# Nanobody variants against a DUF3006 domain-containing protein

The target's only tryptophan sits at the end of a helix, close to its C-terminus, and in the starting model several nanobody side chains gathered around it. The target was a DUF3006 domain-containing protein from Bacillota.

Target sequence: MKGIIDRFEENFAIIELEDKKMINIDKNIIPKKAKEGDVINIEGDIITLNEKERERLKKEIDELTEDMWKE

Starting nanobody: QVQLQESGGGLVQAGGSLRLSCAASGYTVSNNPNGWYRQAPGKEREFVAAIDDSGSTDYADSVKGRFTISRDNAKNTVYLQMNSLKPEDTAVYYCAAVRARWSGPKVYWGQGTQVTVSS

Structure prediction before any mutation:
């Protein structure tokens, strides 16, 4: 399953899953280079970065901000 | 949860300067686009300035050369330096951030800070 890293807290990361549920994942099993806004693949205890989905979400932000900030 | 708190507004004479601050919590300002908007009474909210995650900036024509958007990543704060202020700059100034969600990008707004420029 996939999730967006919403934010990091002291001991865990808060993740938005594709079904919009929010879950906590222990920081220690998340790749150390992961940042908020990154997409992760979640397969049991195996957490990996999903660059393709991160890029897709980045494009959506860029399209919105082009519309919002260009008058 | 995301919170944006503007500060630094006030009453200033034309030709003066103010620096607005937007203290952010619940997200990292350097990882997301941030912007400033303003709304005068009886008018629609209008774009003022933006800074994206790469540090690239953009400005409304009415403020170019007078206003500068910046950020301090250590303080998780976005700034708007406003110089050569004019009465037409009088408005409530809002900080905004855009973040990715599975349902599409979401815009977060602060509560606003009043800037009043007297002639």
């Amino acid at each position: 399953m996939k999730g967006i890293i919403d934010r990091f807290e002291e001991n865990f990361a808060i993740i938005e899953l594709e079904d919009k549920k929010m879950i906590n994942i222990d920081k220690n099993i998340i790749p150390k280079k992961a940042k908020e806004g990154d997409v992760i693949n979640i397969e049991g205890d195996i957490i990996t970065l999903n660059e393709k989905e991160r890029e897709r979400l980045k494009k959506e932000i860029d399209e919105l901000t082009e519309d919002m900030w260009k008058e | 949860q995301v919170q944006l708190q503007e500060s630094g507004g006030g009453l200033v004479q034309a030709g003066g300067s103010l620096r607005l601050s937007c203290a952010a919590s619940g997200y990292t300002v350097s990882n997301n686009p941030n912007g400033w908007y303003r709304q005068a009474p009886g008018k629609e909210r209008e774009f003022v300035a933006a800074i994206d995650d790469s540090g690239s900036t953009d400005y409304a024509d009415s403020v170019k050369g007078r206003f500068t958007i910046s950020r301090d990543n250590a303080k998780n704060t976005v700034y708007l330096q406003m110089n050569s202020l004019k009465p037409e700059d009088t408005a409530v100034y809002y900080c905004a951030a855009v973040r990715a969600r599975w349902s599409g990008p979401k815009v977060y707004w602060g509560q606003g800070t009043q800037v009043t420029v007297s002639s």

All structures and outcomes here were computed, and none was measured. Numbering runs sequentially along each chain, without an antibody scheme.

Target W69 belonged to a hydrophobic helical face with L57, I61, L64 and M68. The binder's CDR3 also reached the target's strands around I4, D6 and E16, while CDR1 met target E36 in a loop. Each step edited the running best, initially the starting nanobody. Edited residues are always the binder's.

## Step 1: G26->K and P105->R

With G26->K and P105->R swapped in, the nanobody was predicted to be a far weaker binder. P105 in CDR3 had rested against target E60, I61 and L64, while G26 in CDR1 grazed target D6 and R7. No reliable pose emerged. A long, charged arginine may fit that helical patch poorly.

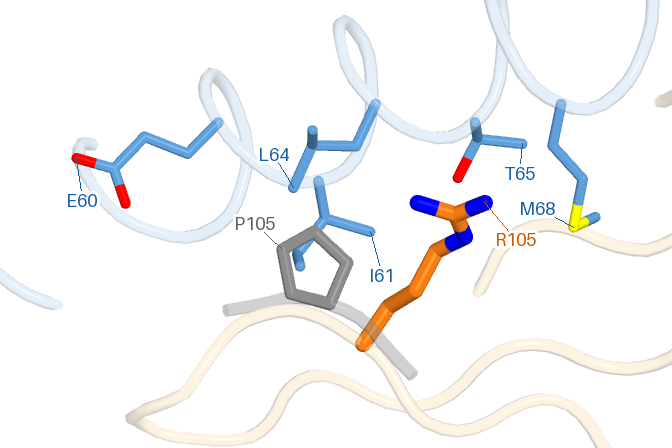
P105->R beside target E60, I61 and L64, with the old side chain gray, the new one orange and target residues blue. Each close-up shows one of several predicted models, with close polar atoms joined by dashes; only those that persist from model to model count as bonds in the text.

## Step 2: R101->G and V107->T

Carrying R101->G and V107->T in CDR3, the binder was predicted to bind far worse than the running best. Glycine gave up the salt bridge to target D6, whereas threonine still met target M68. Binder R99 also lost bonds to target D6 and E36, suggesting a disturbed loop.

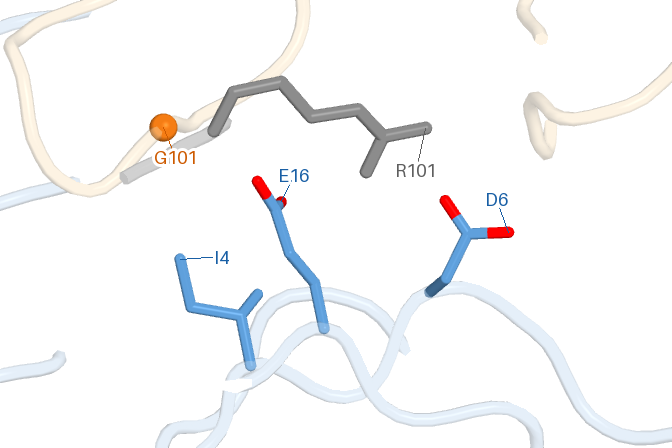
R101->G beside target I4, D6 and E16.

## Step 3: G35->Q and A100->K

With G35->Q and A100->K, predicted binding weakened. Q35 in CDR1 only brushed target T65. In CDR3, lysine kept alanine's contacts with target L57 and I61 and added others, but approached target R54. Charge repulsion or lost packing around target T65 and W69 may have outweighed the additions.

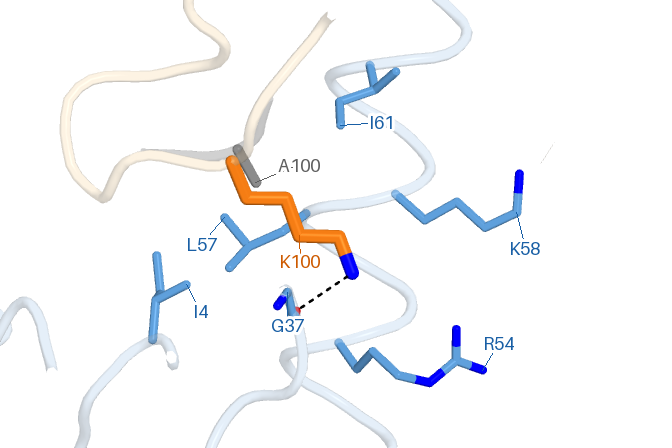
A100->K among target R54, L57, K58 and I61.

## Step 4: T28->N and W102->K

The complex bearing T28->N and W102->K was predicted to be far looser than with the running best. T28 in CDR1 had hydrogen-bonded to target E36, and W102 in CDR3 had covered the target's strands around G3, I4, E16 and V39. The variant could not be placed confidently, perhaps because lysine lacks tryptophan's broad, flat surface.

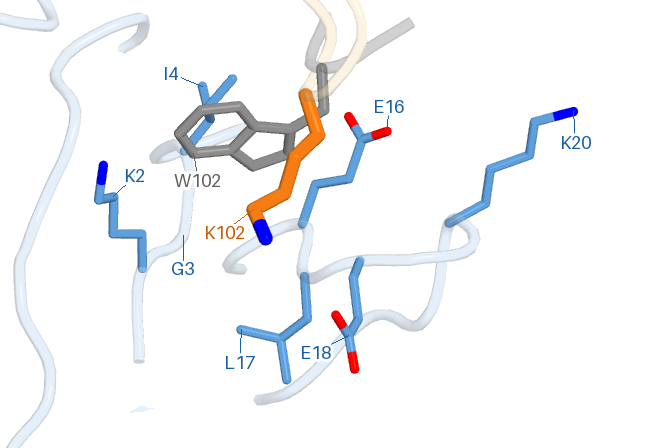
W102->K beside target G3, I4, E16 and E18.

## Step 5: R101->Q and W102->P

In the variant with R101->Q and W102->P, the binder's modelled hold was far weaker, and its position was uncertain. Glutamine lacks the charge that had paired with target D6. Proline has neither an aromatic ring nor a backbone NH, so it may have disrupted both the strand packing and the hydrogen bonding to target E16.

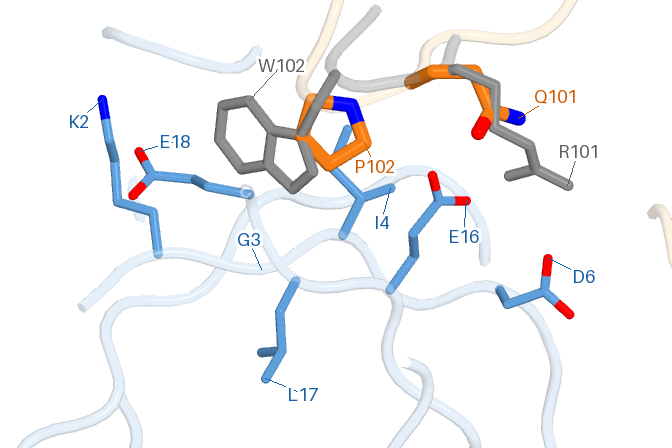
R101->Q and W102->P near target I4, D6 and E16.

## Step 6: N31->K and A50->M

When N31->K and A50->M went into the binder, predicted affinity fell. Position 31 in CDR1 still only grazed target K35, and position 50 in CDR2 still lay against target W69. These similar contacts did not explain the decline.

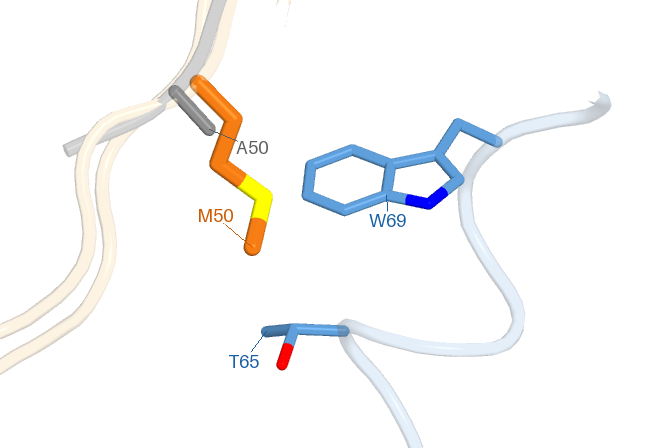
A50->M beside target T65 and W69.

## Step 7: T28->S and N31->Y

Swapping in T28->S and N31->Y gave a stronger predicted binder, which became the running best. Serine kept the backbone hydrogen bond to target E36 but lost threonine's side-chain bond. Tyrosine lay against target K35 and E36, which asparagine had scarcely reached, and binder N32 gained a hydrogen bond to target E36. The ring plausibly covered this loop better, though neither edit was tested alone.

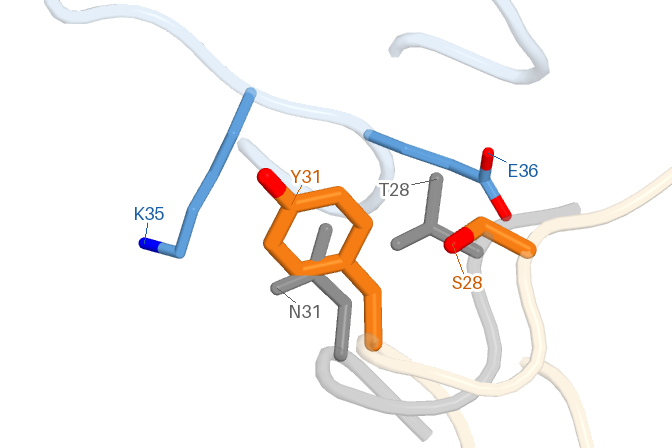
T28->S and N31->Y beside target K35 and E36.

## Step 8: A50->L and P105->Y

Carrying A50->L and P105->Y, the binder bound far worse in the prediction. Leucine stayed against target W69, and tyrosine kept target I61 and L64 but lost E60. Binder P33 and V98 both left target T65, suggesting that extra bulk shifted the binder on the helix.

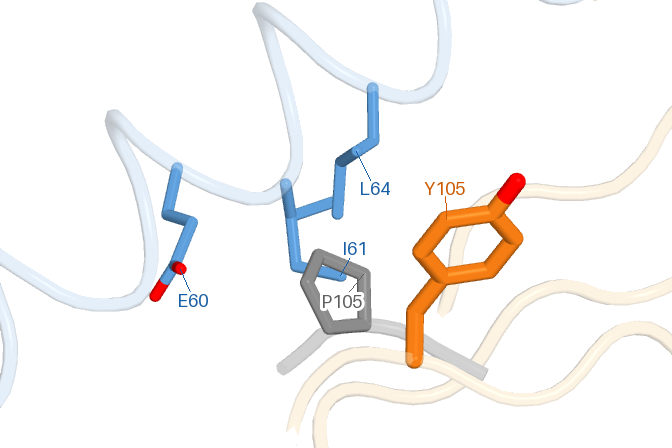
P105->Y against target E60, I61 and L64.

## Step 9: W102->N and V107->Y

With W102->N and V107->Y, computed binding weakened sharply, leaving no dependable pose. Small, polar asparagine probably could not replace tryptophan on the target's strands, and tyrosine may have crowded valine's place against target M68.

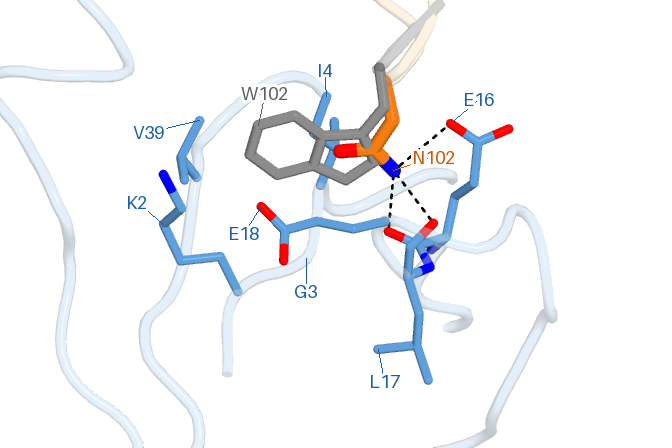
W102->N near target I4, E16 and V39.

## Step 10: D53->F and W102->L

The complex bearing D53->F and W102->L was expected to be much looser than with the running best. In CDR2, phenylalanine replaced a salt bridge to target K58 with packing. Leucine still touched target I4 and V39 but covered less of the strands and lost the hydrogen bonds to target E16. Hydrophobicity alone may not suffice there.

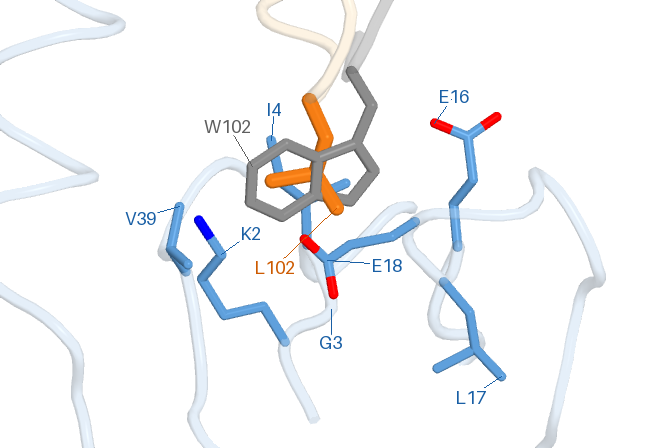
W102->L beside target G3, I4, E16 and V39.

## Step 11: N34->L and R101->E

In the variant with N34->L and R101->E, the predicted hold was far weaker. Position 34 in CDR1 remained at the fringe of target W69. Glutamate lost the salt bridge to target D6 and sat near target E16, where like charges probably repelled. Binder S28, N32 and R99 also lost hydrogen bonds.

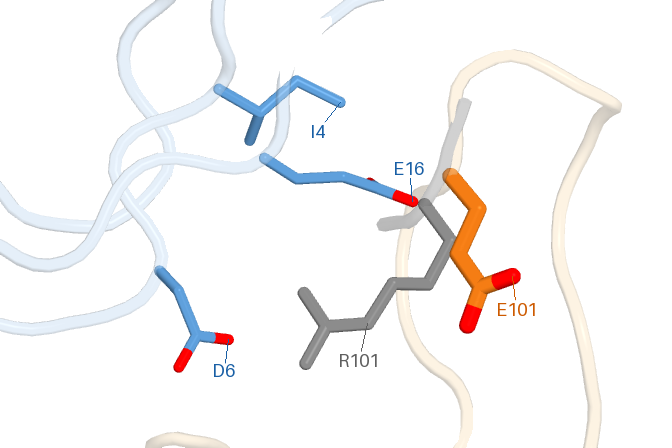
R101->E near target I4, D6 and E16.

## Step 12: A50->L and D53->G

When A50->L and D53->G were introduced, computed affinity fell. Glycine lost the salt bridge to target K58. Leucine met target W69 as alanine had, but binder Y37 lost its contact with that ring. Either the missing charge or crowding could have been responsible.

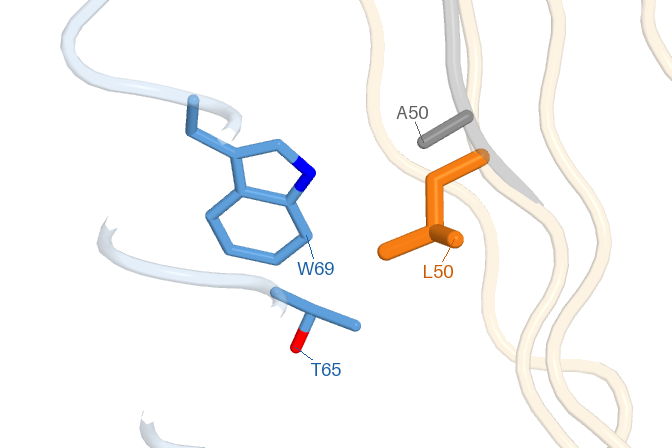
A50->L beside target T65 and W69.

## Step 13: S28->T and R99->P

Swapping in S28->T and R99->P left a far weaker predicted binder. Threonine hydrogen-bonded to target E36, though serine's backbone bond was gone. Proline in CDR3 lost arginine's salt bridges to target D6 and E36 and its hydrogen bond to the D6 backbone. Binder A100 also came off target L57 and I61, suggesting a reshaped loop.

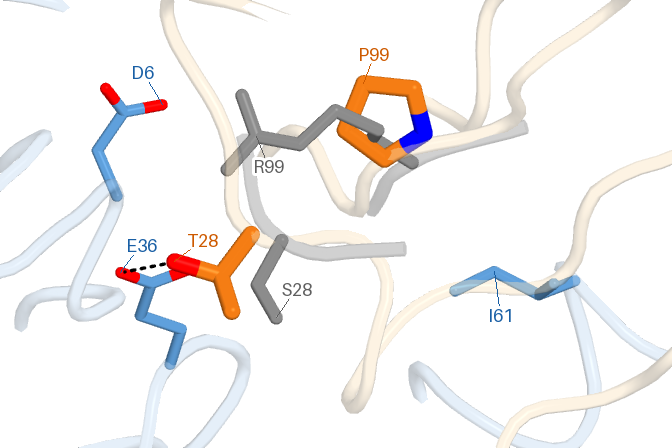
S28->T and R99->P with target D6, E36 and I61.

## Step 14: S28->T and R101->H

Carrying S28->T and R101->H, the binder was predicted to bind better and became the running best. Threonine restored the side-chain hydrogen bond to target E36, while binder N32 lost its own. Histidine traded the salt bridge with target D6 for packing and a hydrogen bond on target E16. A compact donor may suit this acidic spot, but either edit could have contributed.

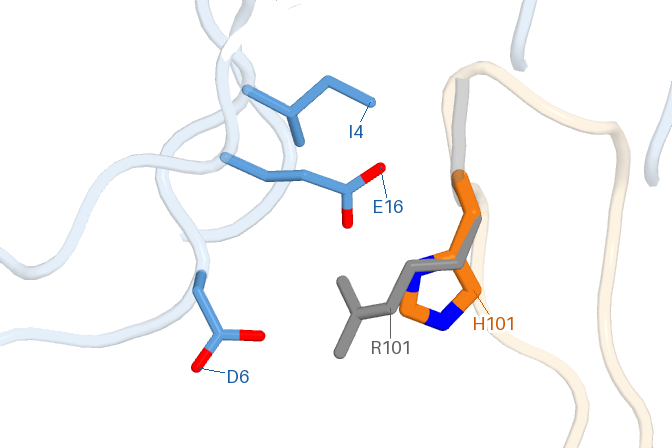
R101->H beside target I4, D6 and E16.

## Step 15: Y27->L and P105->L

With Y27->L and P105->L, predicted binding weakened greatly, and no trustworthy pose remained. Y27 in CDR1 had only skimmed target E36, whereas P105 had sat on the target's helix. Since leucine is also hydrophobic, proline's compact shape or rigidity may have been what mattered.

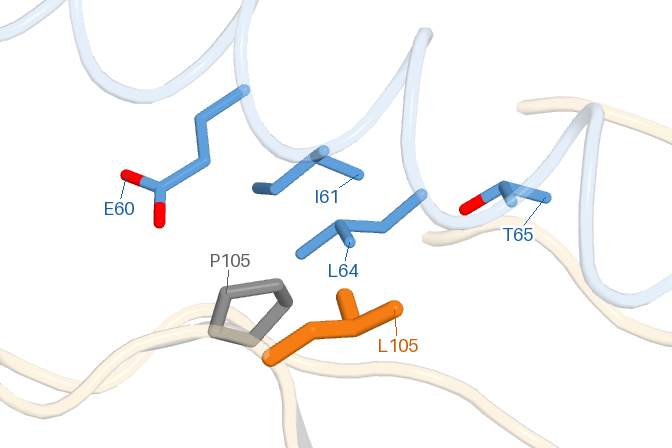
P105->L near target E60, I61 and L64.

## Step 16: G26->L and V98->I

The modelled complex bearing G26->L and V98->I was likely looser than with the running best. Leucine packed against target R7, which glycine had hardly met. In CDR3, isoleucine kept target I61 and W69 but exchanged T65 for L64. The contacts offered no clear cause.

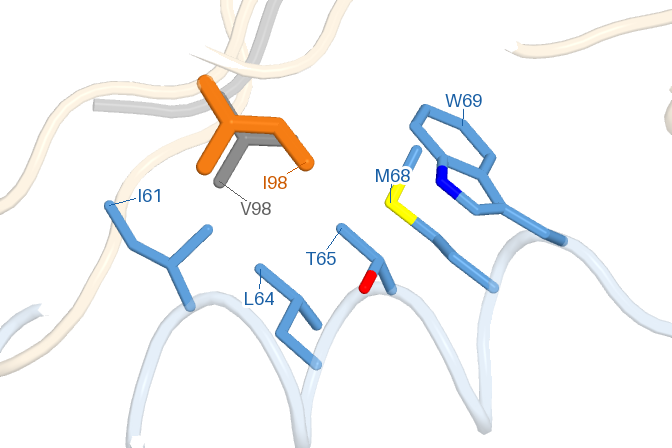
V98->I among target I61, L64, T65 and W69.

## Step 17: P33->I and H101->R

In the variant with P33->I and H101->R, the computed hold was weaker. Isoleucine in CDR1 kept target I61 but lost proline's contacts with target T65 and W69. Arginine regained the salt bridge to target D6 but lacked histidine's hydrogen bond to target E16. Either loss may have mattered.

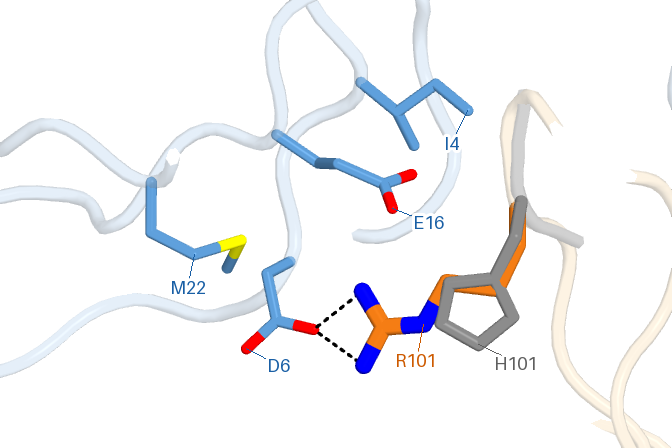
H101->R beside target I4, D6 and E16.

## Step 18: N34->H and D58->N

When N34->H and D58->N went in, predicted affinity rose, and the variant became the running best. Histidine, like asparagine, only grazed target W69. In CDR2, N58 exchanged a salt bridge with target K70 for a hydrogen bond to the backbone of target W69. An amide can donate to a backbone carbonyl where aspartate cannot, which may have helped, although the edits were not separated. The gain came despite binder Y37 leaving target W69 and binder R99 losing its salt bridge to target E36.

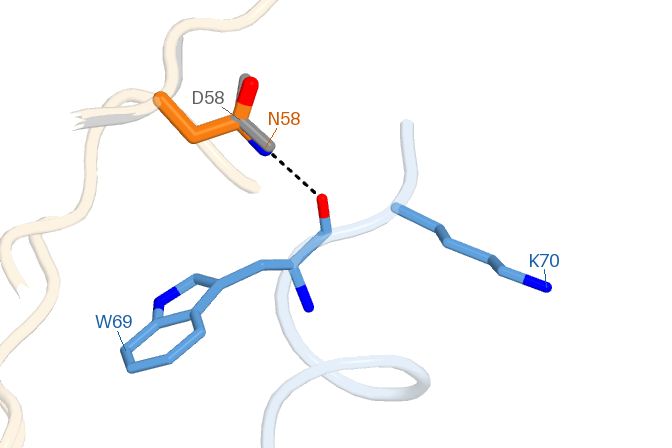
D58->N beside target W69 and K70.

## Step 19: G35->Y and W102->M

Swapping in G35->Y and W102->M produced a far weaker predicted binder. Unlike glycine, tyrosine packed against target T65 and W69 and hydrogen-bonded to the former, but binder P33 lost its helix contacts, perhaps through displacement. Methionine preserved part of tryptophan's footprint but no longer reached target K2, L17 or V39.

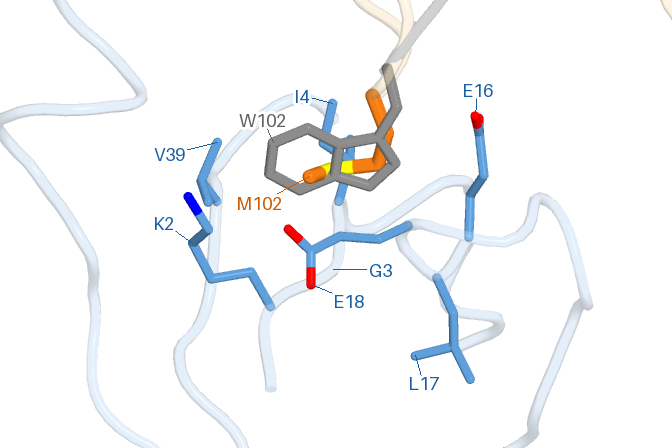
W102->M near target K2, I4, E16 and V39.

## What the predictions favor

The best design overall came from step 18 and was predicted to bind far better than the start. It carried N31->Y, N34->H, D58->N and R101->H, with position 28 back at threonine.

Final nanobody: QVQLQESGGGLVQAGGSLRLSCAASGYTVSYNPHGWYRQAPGKEREFVAAIDDSGSTNYADSVKGRFTISRDNAKNTVYLQMNSLKPEDTAVYYCAAVRAHWSGPKVYWGQGTQVTVSS

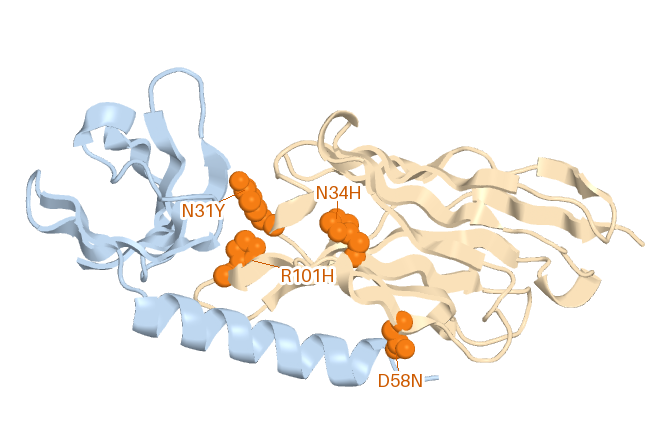
The final complex, with the target pale blue, the binder pale orange and side chains that differ from the start as orange spheres.

Because edits came in pairs, preferences at single positions are inferences. Against the target's strands, the predictions favor a broad aromatic ring at binder W102, a positive R99 facing target D6, and a hydrogen-bonding histidine at binder position 101 facing target E16. At the target's K35 and E36 loop, they favor binder Y31 alongside a small hydroxyl side chain at position 28.

Along the target's helix, they favor compact nonpolar side chains at binder P33, A50, V98, A100, P105 and V107, with glycine left at position 35. Polar partners border this patch: binder D53 for target K58, and binder N58 for the backbone of target W69.

The predictions disfavor replacing binder W102 or P105, since every variant that did so fared far worse. They also argue against added bulk at binder positions 35 and 50, proline at 99, a positive charge at 100 near target R54, and a negative charge at 101 near target E16.